# Shaping a helical minibinder against a C-type lectin domain

The starting design is a 70-residue minibinder that rests its first and third helices on a C-type lectin domain-containing protein from *Periophthalmus magnuspinnatus*. All structures here are computer models, and the effects on binding are predicted from them rather than measured.

Target sequence: SQKFTYISLLFGAIVFKLSCLKRACVGLCLADDCCPDGWSHFGSRCFMFFRKPKTWIDAELSCIEIGGNLASIHSSDDNQFIQDTVLRLTGSHWRVWIGGHDGVEEGVWQWTDGSPFDFNHWNYGEPNNFRGEHCLVMNWGAHLWSDYRCTYRLPYMCSSRPVPKTRTRH

Starting design: DSADEIRLILINMLMAVKQGKMNPKILKQFQEEFSKAIAESDLPPEEIEELISLFNKTVKLYRKREAEKQ

A model of the two together, with the target as the first chain:
Amino acid sequence: SQKFTYISLLFGAIVFKLSCLKRACVGLCLADDCCPDGWSHFGSRCFMFFRKPKTWIDAELSCIEIGGNLASIHSSDDNQFIQDTVLRLTGSHWRVWIGGHDGVEEGVWQWTDGSPFDFNHWNYGEPNNFRGEHCLVMNWGAHLWSDYRCTYRLPYMCSSRPVPKTRTRH
Amino acid sequence: DSADEIRLILINMLMAVKQGKMNPKILKQFQEEFSKAIAESDLPPEEIEELISLFNKTVKLYRKREAEKQ
Repeated sequence: SQKFTYISLLFGAIVFKLSCLKRACVGLCLADDCCPDGWSHFGSRCFMFFRKPKTWIDAELSCIEIGGNLASIHSSDDNQFIQDTVLRLTGSHWRVWIGGHDGVEEGVWQWTDGSPFDFNHWNYGEPNNFRGEHCLVMNWGAHLWSDYRCTYRLPYMCSSRPVPKTRTRH
Repeated sequence: DSADEIRLILINMLMAVKQGKMNPKILKQFQEEFSKAIAESDLPPEEIEELISLFNKTVKLYRKREAEKQ
């Protein structure tokens, strides 16, 4: 990696930037902190938006199949990144499933990836504990969070940890 | 409604698997609760098929995680 830094002044930085500009970051993982093709790196995580609407549990299971979970959010920066990604990809503030739920115990919110529920971005008066709304939707109302019926089909955001390049994903 | 109730069962089941709280006894309890809820529902066949598919996917996840503990 030290030699890559020196070469960056001449070749490495240009090569890496050009590779990323061509969506060809696949195979250019220089550390354990890289994302698979099609995923966006932010902070210590990889994120990917899926337009095909799914119920919340189907969305979570789909994220699991590709090595992730529905996204958890731990800061305003995380939240802003996900909102900006949805806006960039759809041209609008689409409602999106993320990994929050209180299905195990009403009023006790958890993330599906097991991380602490240490940040929230609830709309005023949310969650309202309305019966049947146990799943967390982003971009409801004033573009904040709401509890929502898990049976609705929505686009969704997956997140995962970066993975070593040497492993087969099949 | 029946779909909401059944999906809540599935969410609880999935969380039990992910939190390492699932075992054969608890799985059997989920199977019985799920089967009862399906049998008591008025849901269309295509929705029942979707719910069964989600249940089966959750069981497969459990089995995969158990195999990885070896």

Helix 1 supplies most of the interface. Its residues L8, I11, L14 and M15 cover a surface that includes target W56, I57, H101 and G103, flanked by salt bridges from binder D4 to target R149 and binder K18 to target E60. Helix 3 lies along target D58, L61 and I64.

Each new design is made from, and compared with, the best so far, called the reference.

## Helix 1 and the target loops

The first design carries N12Q+Q19F. Binder N12 hydrogen-bonds to the backbone of target G103, while Q19 only grazes target Q110. The pair scores above the starting design and becomes the reference. Q12 keeps the hydrogen bond, and F19 lies against target G114. Glycine leaves its backbone accessible to a flat aromatic ring, which may explain the gain, but neither mutation is tested alone.

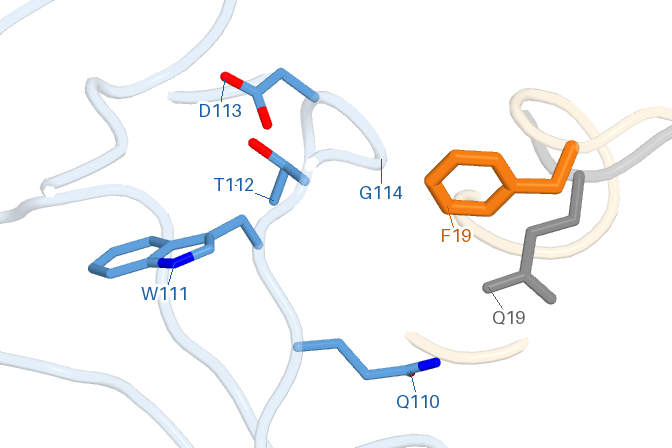
Q19F beside target Q110 to G114, with the old side chain gray, the new one orange and target residues blue. Only one of the repeated predictions is pictured each time, with dashes for its possible hydrogen bonds; the text follows the consensus of the predictions, so the two can differ.

Q12Y+L14S replaces that hydrogen-bonding glutamine and a leucine that rests on target I57, E60 and L61. The result is a large predicted loss. The binder adopts a different pose, with Y12 against target W56, H101 and G103, and S14 against target L10. Either the added ring or the missing hydrophobic side chain could have unsettled the original fit.

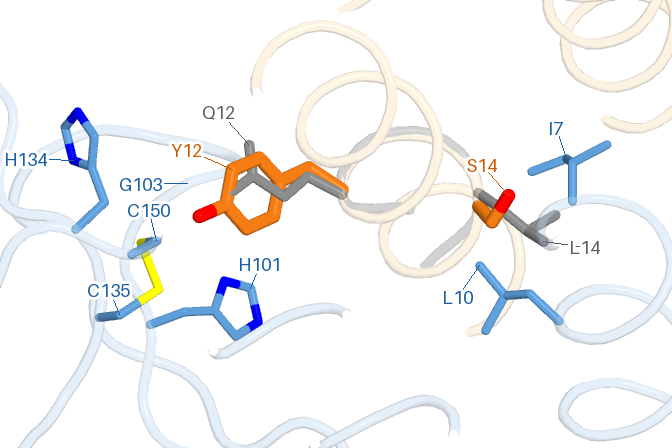
Q12Y+L14S near target L10, H101, G103 and H134, with the old binder superimposed on the new pose.

In D4T+L14A, the mutations fall on the aspartate paired with target R149 and on the same leucine. By the model, this design is far less likely to bind. It has no reliable placement, so its contacts cannot be read. Threonine lacks the charge for a salt bridge and alanine lacks leucine's reach, and either deficit may matter.

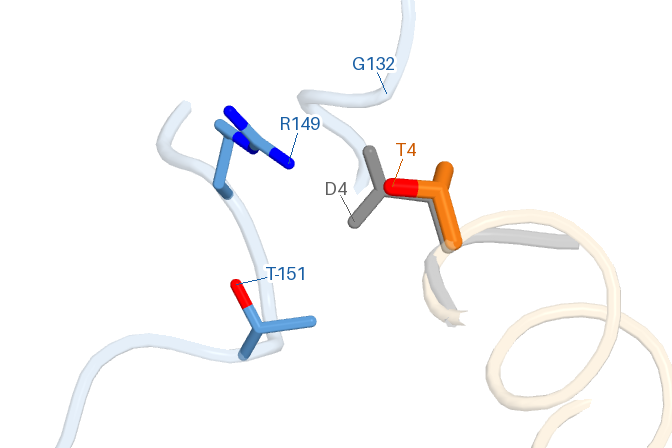
D4T overlaid on the reference pose, near target G132, R149 and T151.

L8M+L61V alters both contacting helices. Binder L8 sits against target G103 and H134, and binder L61 against target I64. The design scores far below the reference. M8 retains the leucine's partners, but V61 only brushes target L61 and I64. Elsewhere, binder D1 loses a salt bridge to target R149, K18 leaves target I64, and R7 approaches the like-charged target R153. Conservative substitutions apparently can disturb contacts well beyond their own sites.

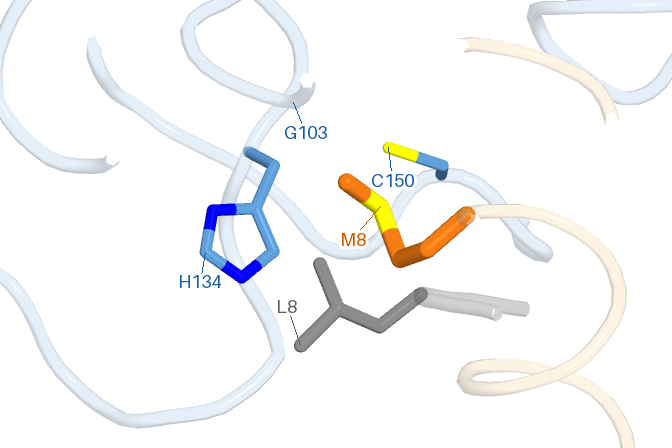
L8M beside target G103, H134 and C150.

M15L exchanges a methionine nestled among target H101, V104 and T112. This mutation alone brings a large predicted loss, and the model cannot place the binder with confidence. Since both residues are hydrophobic, shape is the likely cause: methionine's long, flexible chain may fit where a branched leucine cannot.

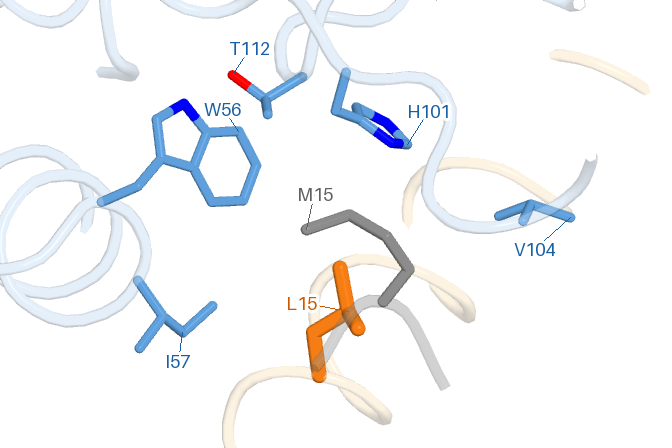
M15L among target W56, I57, H101, V104 and T112.

## The start of helix 1 and its helix 3 neighbors

The next design is L8A+T58R. Binder L8 covers target G103 and H134, whereas T58 makes only glancing contact with target L61. The design scores far below the reference, with no dependable pose. Alanine may leave the leucine's patch uncovered, or arginine may crowd the interface, and the two effects cannot be separated.

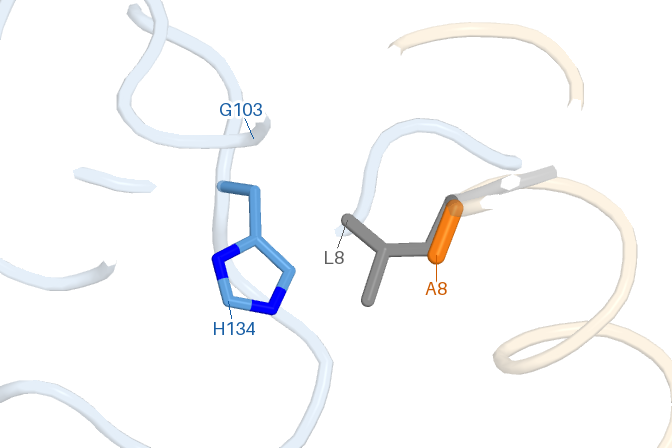
L8A overlaid on the reference pose, beside target G103 and H134.

D4W+E50W puts tryptophan in place of the acidic residues that pair with target R149 and R153, respectively. Binding is much less likely by the model, which finds no convincing arrangement. Tryptophan can stack against arginine, but here it probably makes a poor substitute for a compact negative charge at one or both sites.

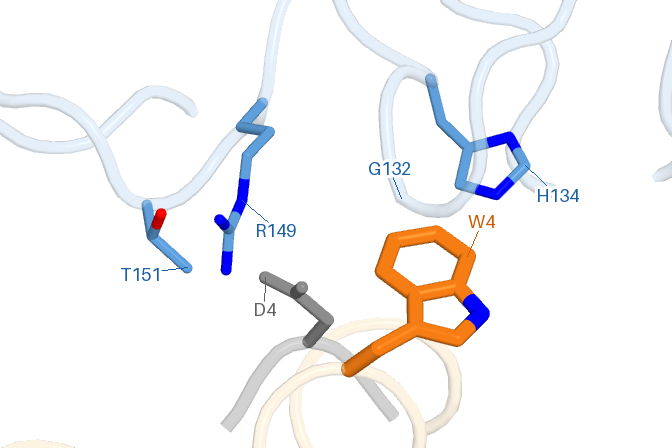
D4W overlaid on the reference pose, near target H134, R149 and T151.

With L10V+Q12M, the residues replaced are a leucine lightly touching target I57 and the glutamine bonded to the target G103 backbone. A large predicted loss follows, and the pose is uncertain. Methionine cannot donate glutamine's hydrogen bond, and valine favors a helix less than leucine does, so either could contribute.

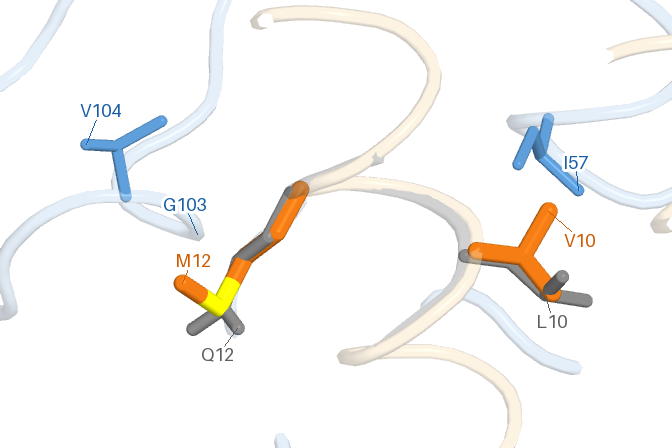
L10V+Q12M overlaid on the reference pose, with target I57, G103 and V104.

D4H+L10T revisits the partner of target R149 and the leucine beside target I57. This design falls far below the reference and also lacks a trustworthy pose. Histidine cannot supply aspartate's negative charge. Its result agrees with those for threonine and tryptophan in suggesting that the charge matters, although each replacement comes with another mutation.

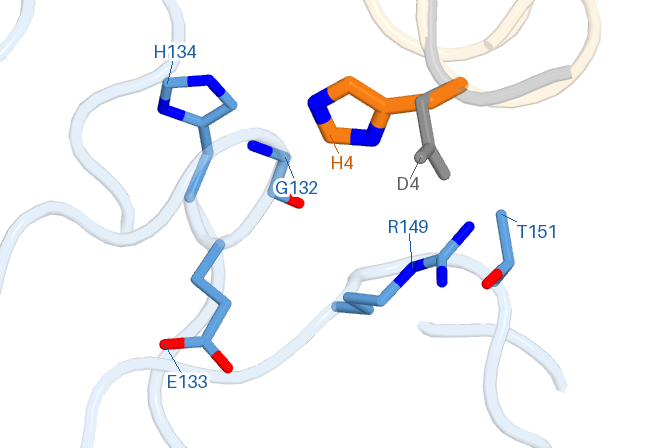
D4H overlaid on the reference pose, near target E133, H134, R149 and T151.

R7A trims an arginine that hydrogen-bonds to target T55 and leans on T55 and T151. The model rates this design more likely to bind, and it becomes the reference, retaining N12Q+Q19F. A7 scarcely reaches target T151, but binder D4 gains a hydrogen bond to that threonine and I11 gains packing against target I57. Removing the long side chain may let its neighbors settle more closely. A residue can thus make reasonable contacts and still cost the interface more than it gives.

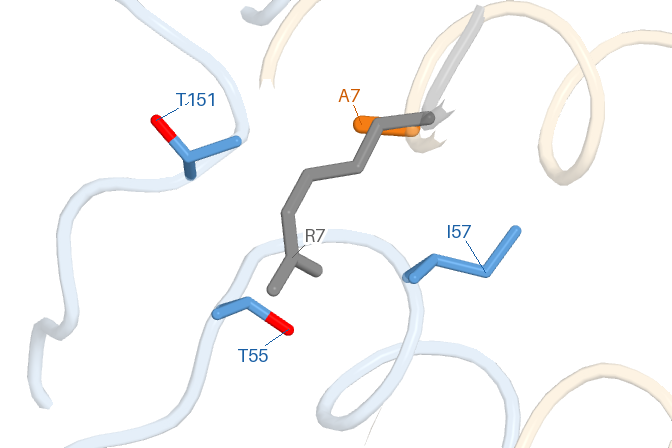
R7A beside target T55, I57 and T151.

## The patch around target W56 and the adjoining helix

I11L+K57R changes an isoleucine that contacts target W56, I57 and C150, and a lysine that in this reference only skims target D58 and L61. The outcome is a predicted gain, and both mutations join the reference. L11 keeps target W56 and I57 while trading C150 for H101 and G103, though binder L14 loses its packing on target I57. R57 forms salt bridges with target D58 and E65, hydrogen-bonds to S62 and rests on target L61. Arginine's broad, charged tip seems well suited to this acidic helix, but this design alone cannot apportion the credit.

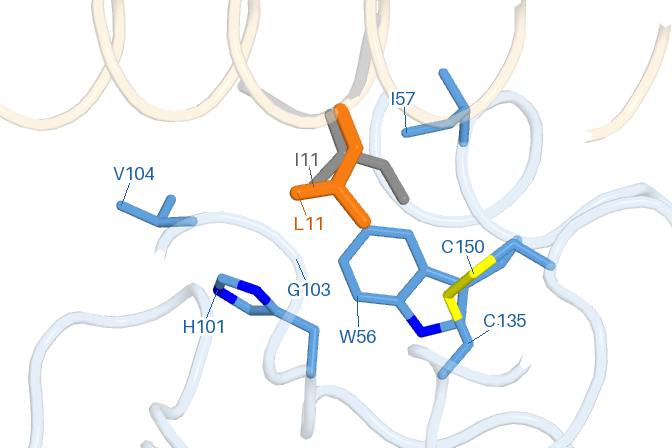
I11L among target W56, I57, H101, G103 and C150.

L11Y+L54Y introduces tyrosine at that central leucine and at binder L54, which lies on target I57, D58 and L61. The design scores far below the new reference, and no clear binding pose emerges. One or both sites probably lack room for a large ring with a polar tip.

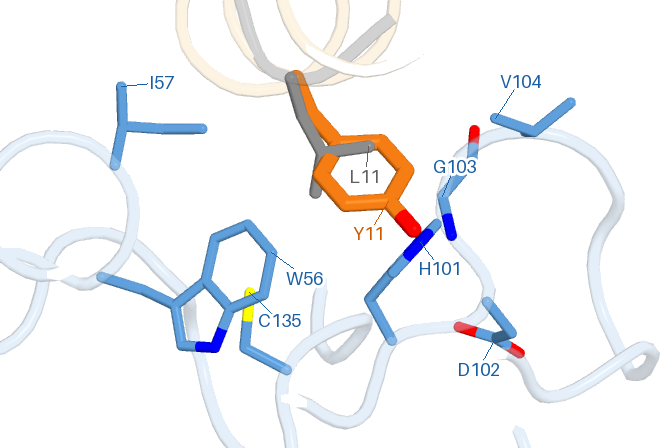
L11Y overlaid on the reference pose, among target W56, I57, H101 and G103.

K18G+E50W replaces two charged residues. Binder K18 pairs with target E60, lies against I64 and T112, and hydrogen-bonds to the T112 backbone, while binder E50 pairs with target R153. The predicted loss is large. G18 makes no lasting contact, W50 rests on target T55 and D58 in place of the salt bridge, and binder L54 loses its packing on target L61. Lost charge pairing is a plausible cause, and glycine may also weaken the helix.

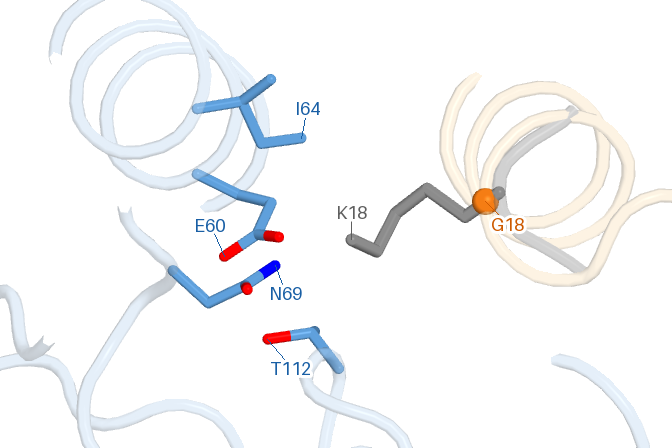
K18G near target E60, I64, N69 and T112.

L11F changes only the leucine that meets target W56, I57, H101 and G103. According to the model, the design is far less likely to bind. F11 keeps those partners, and binder M15 even gains contact with target W56. However, binder L8 loses its packing on target G103 and H134, and D1 loses its salt bridge to target R149. The ring may wedge the start of helix 1 away, a reading consistent with the tyrosine design.

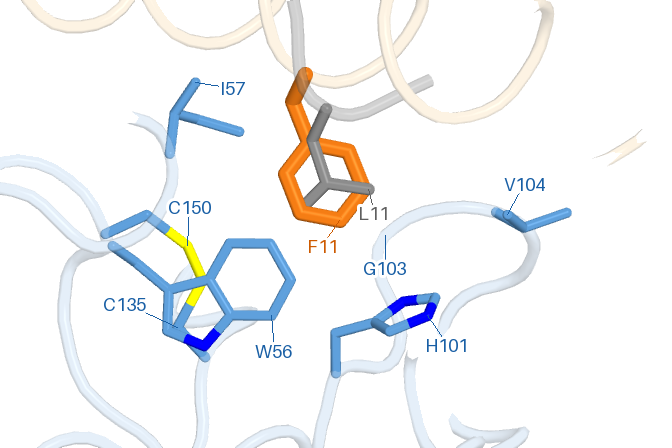
L11F among target W56, I57, H101, G103 and C150.

In A7S+S35N, the alanine sits at the fringe of target I57 and T151, and the serine on helix 2 has no persistent target contact. The design scores about level with the reference, which is retained. S7 lightly touches target I57, C150 and T151, and N35 stays out of the interface. Position 7 appears to accept a small side chain whether or not it is polar.

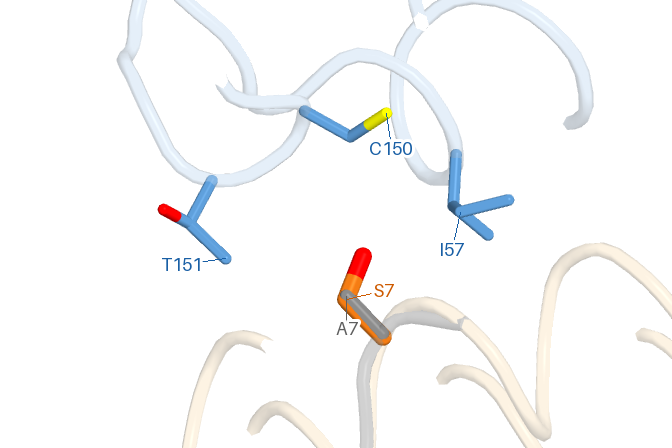
A7S beside target I57, C150 and T151.

L14N places an amide where leucine lies against target E60 and L61. It scores below the reference. N14 makes only faint contact with target I57, E60, L61 and I64, and binder K18 loses its hydrogen bond to the target T112 backbone. This single mutation suggests that the site needs hydrophobic bulk, which the earlier serine and alanine also lack.

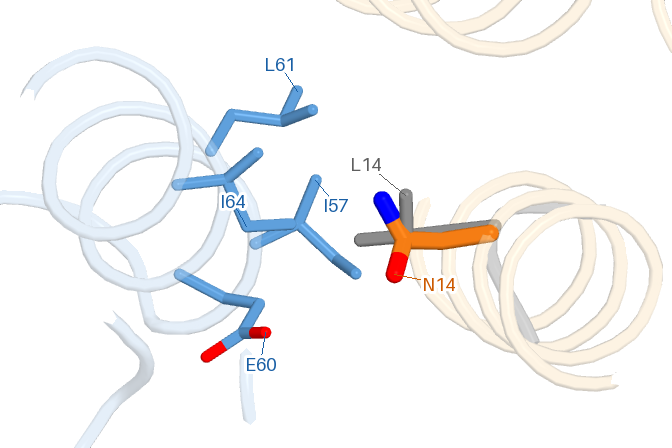
L14N against target I57, E60, L61 and I64.

L11I+E32A restores isoleucine at the position facing target W56, I57, H101 and G103, and removes a helix 2 glutamate with no regular target partner. The model sees essentially no change, and the reference stands. I11 again contacts target W56, I57 and C150, while binder L14 gains packing on target I57 and I64. The two isomers seem interchangeable here, which points to K57R as the likelier source of the earlier gain, provided E32A has little effect.

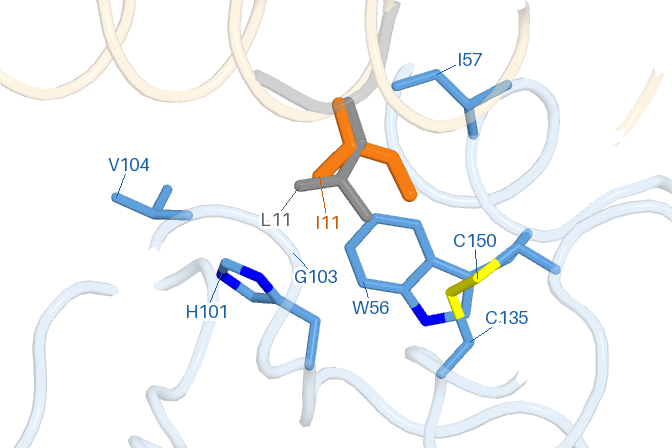
L11I among target W56, I57, H101, G103 and C150.

## The whole interface

The best design carries R7A+I11L+N12Q+Q19F+K57R. It scores far above the starting design, and its interface is predicted with confidence.

Final design: DSADEIALILLQMLMAVKFGKMNPKILKQFQEEFSKAIAESDLPPEEIEELISLFNRTVKLYRKREAEKQ

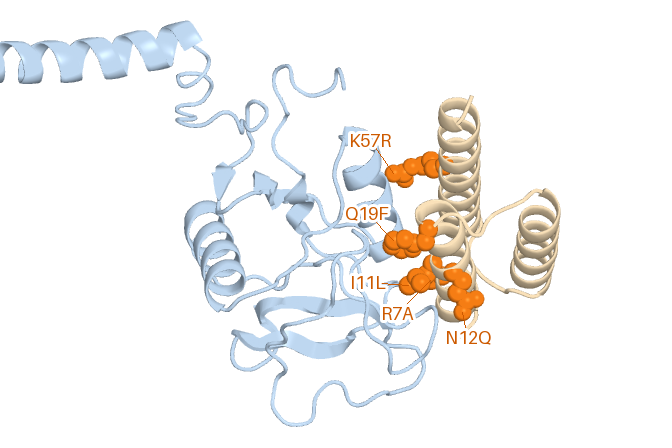
The final complex, with the target pale blue, the binder pale orange and side chains that differ from the start as orange spheres.

For this target, the predictions favor a closely fitted, nonaromatic hydrophobic center on helix 1. The clearest evidence supports leucine or isoleucine at binder position 11 against target W56 and I57, leucine at 14 against the target helix, and methionine at 15 among target H101, V104 and T112. Binder leucines 8, 54 and 61 extend this surface, although their support comes from paired mutations.

Around that center, the favored designs match the target's charges. Binder D1 and D4 face target R149, E50 faces target R153, K18 meets target E60, and R57 spans target D58 and E65. They also keep a small residue at position 7, an amide at 12 for the target G103 backbone, and phenylalanine at 19 over target G114.

The predictions argue against aromatic rings at binder position 11, small or polar residues at 14, leucine at 15 and arginine at 7. More tentatively, they discourage shortening the outer leucines or giving up the flanking salt bridges.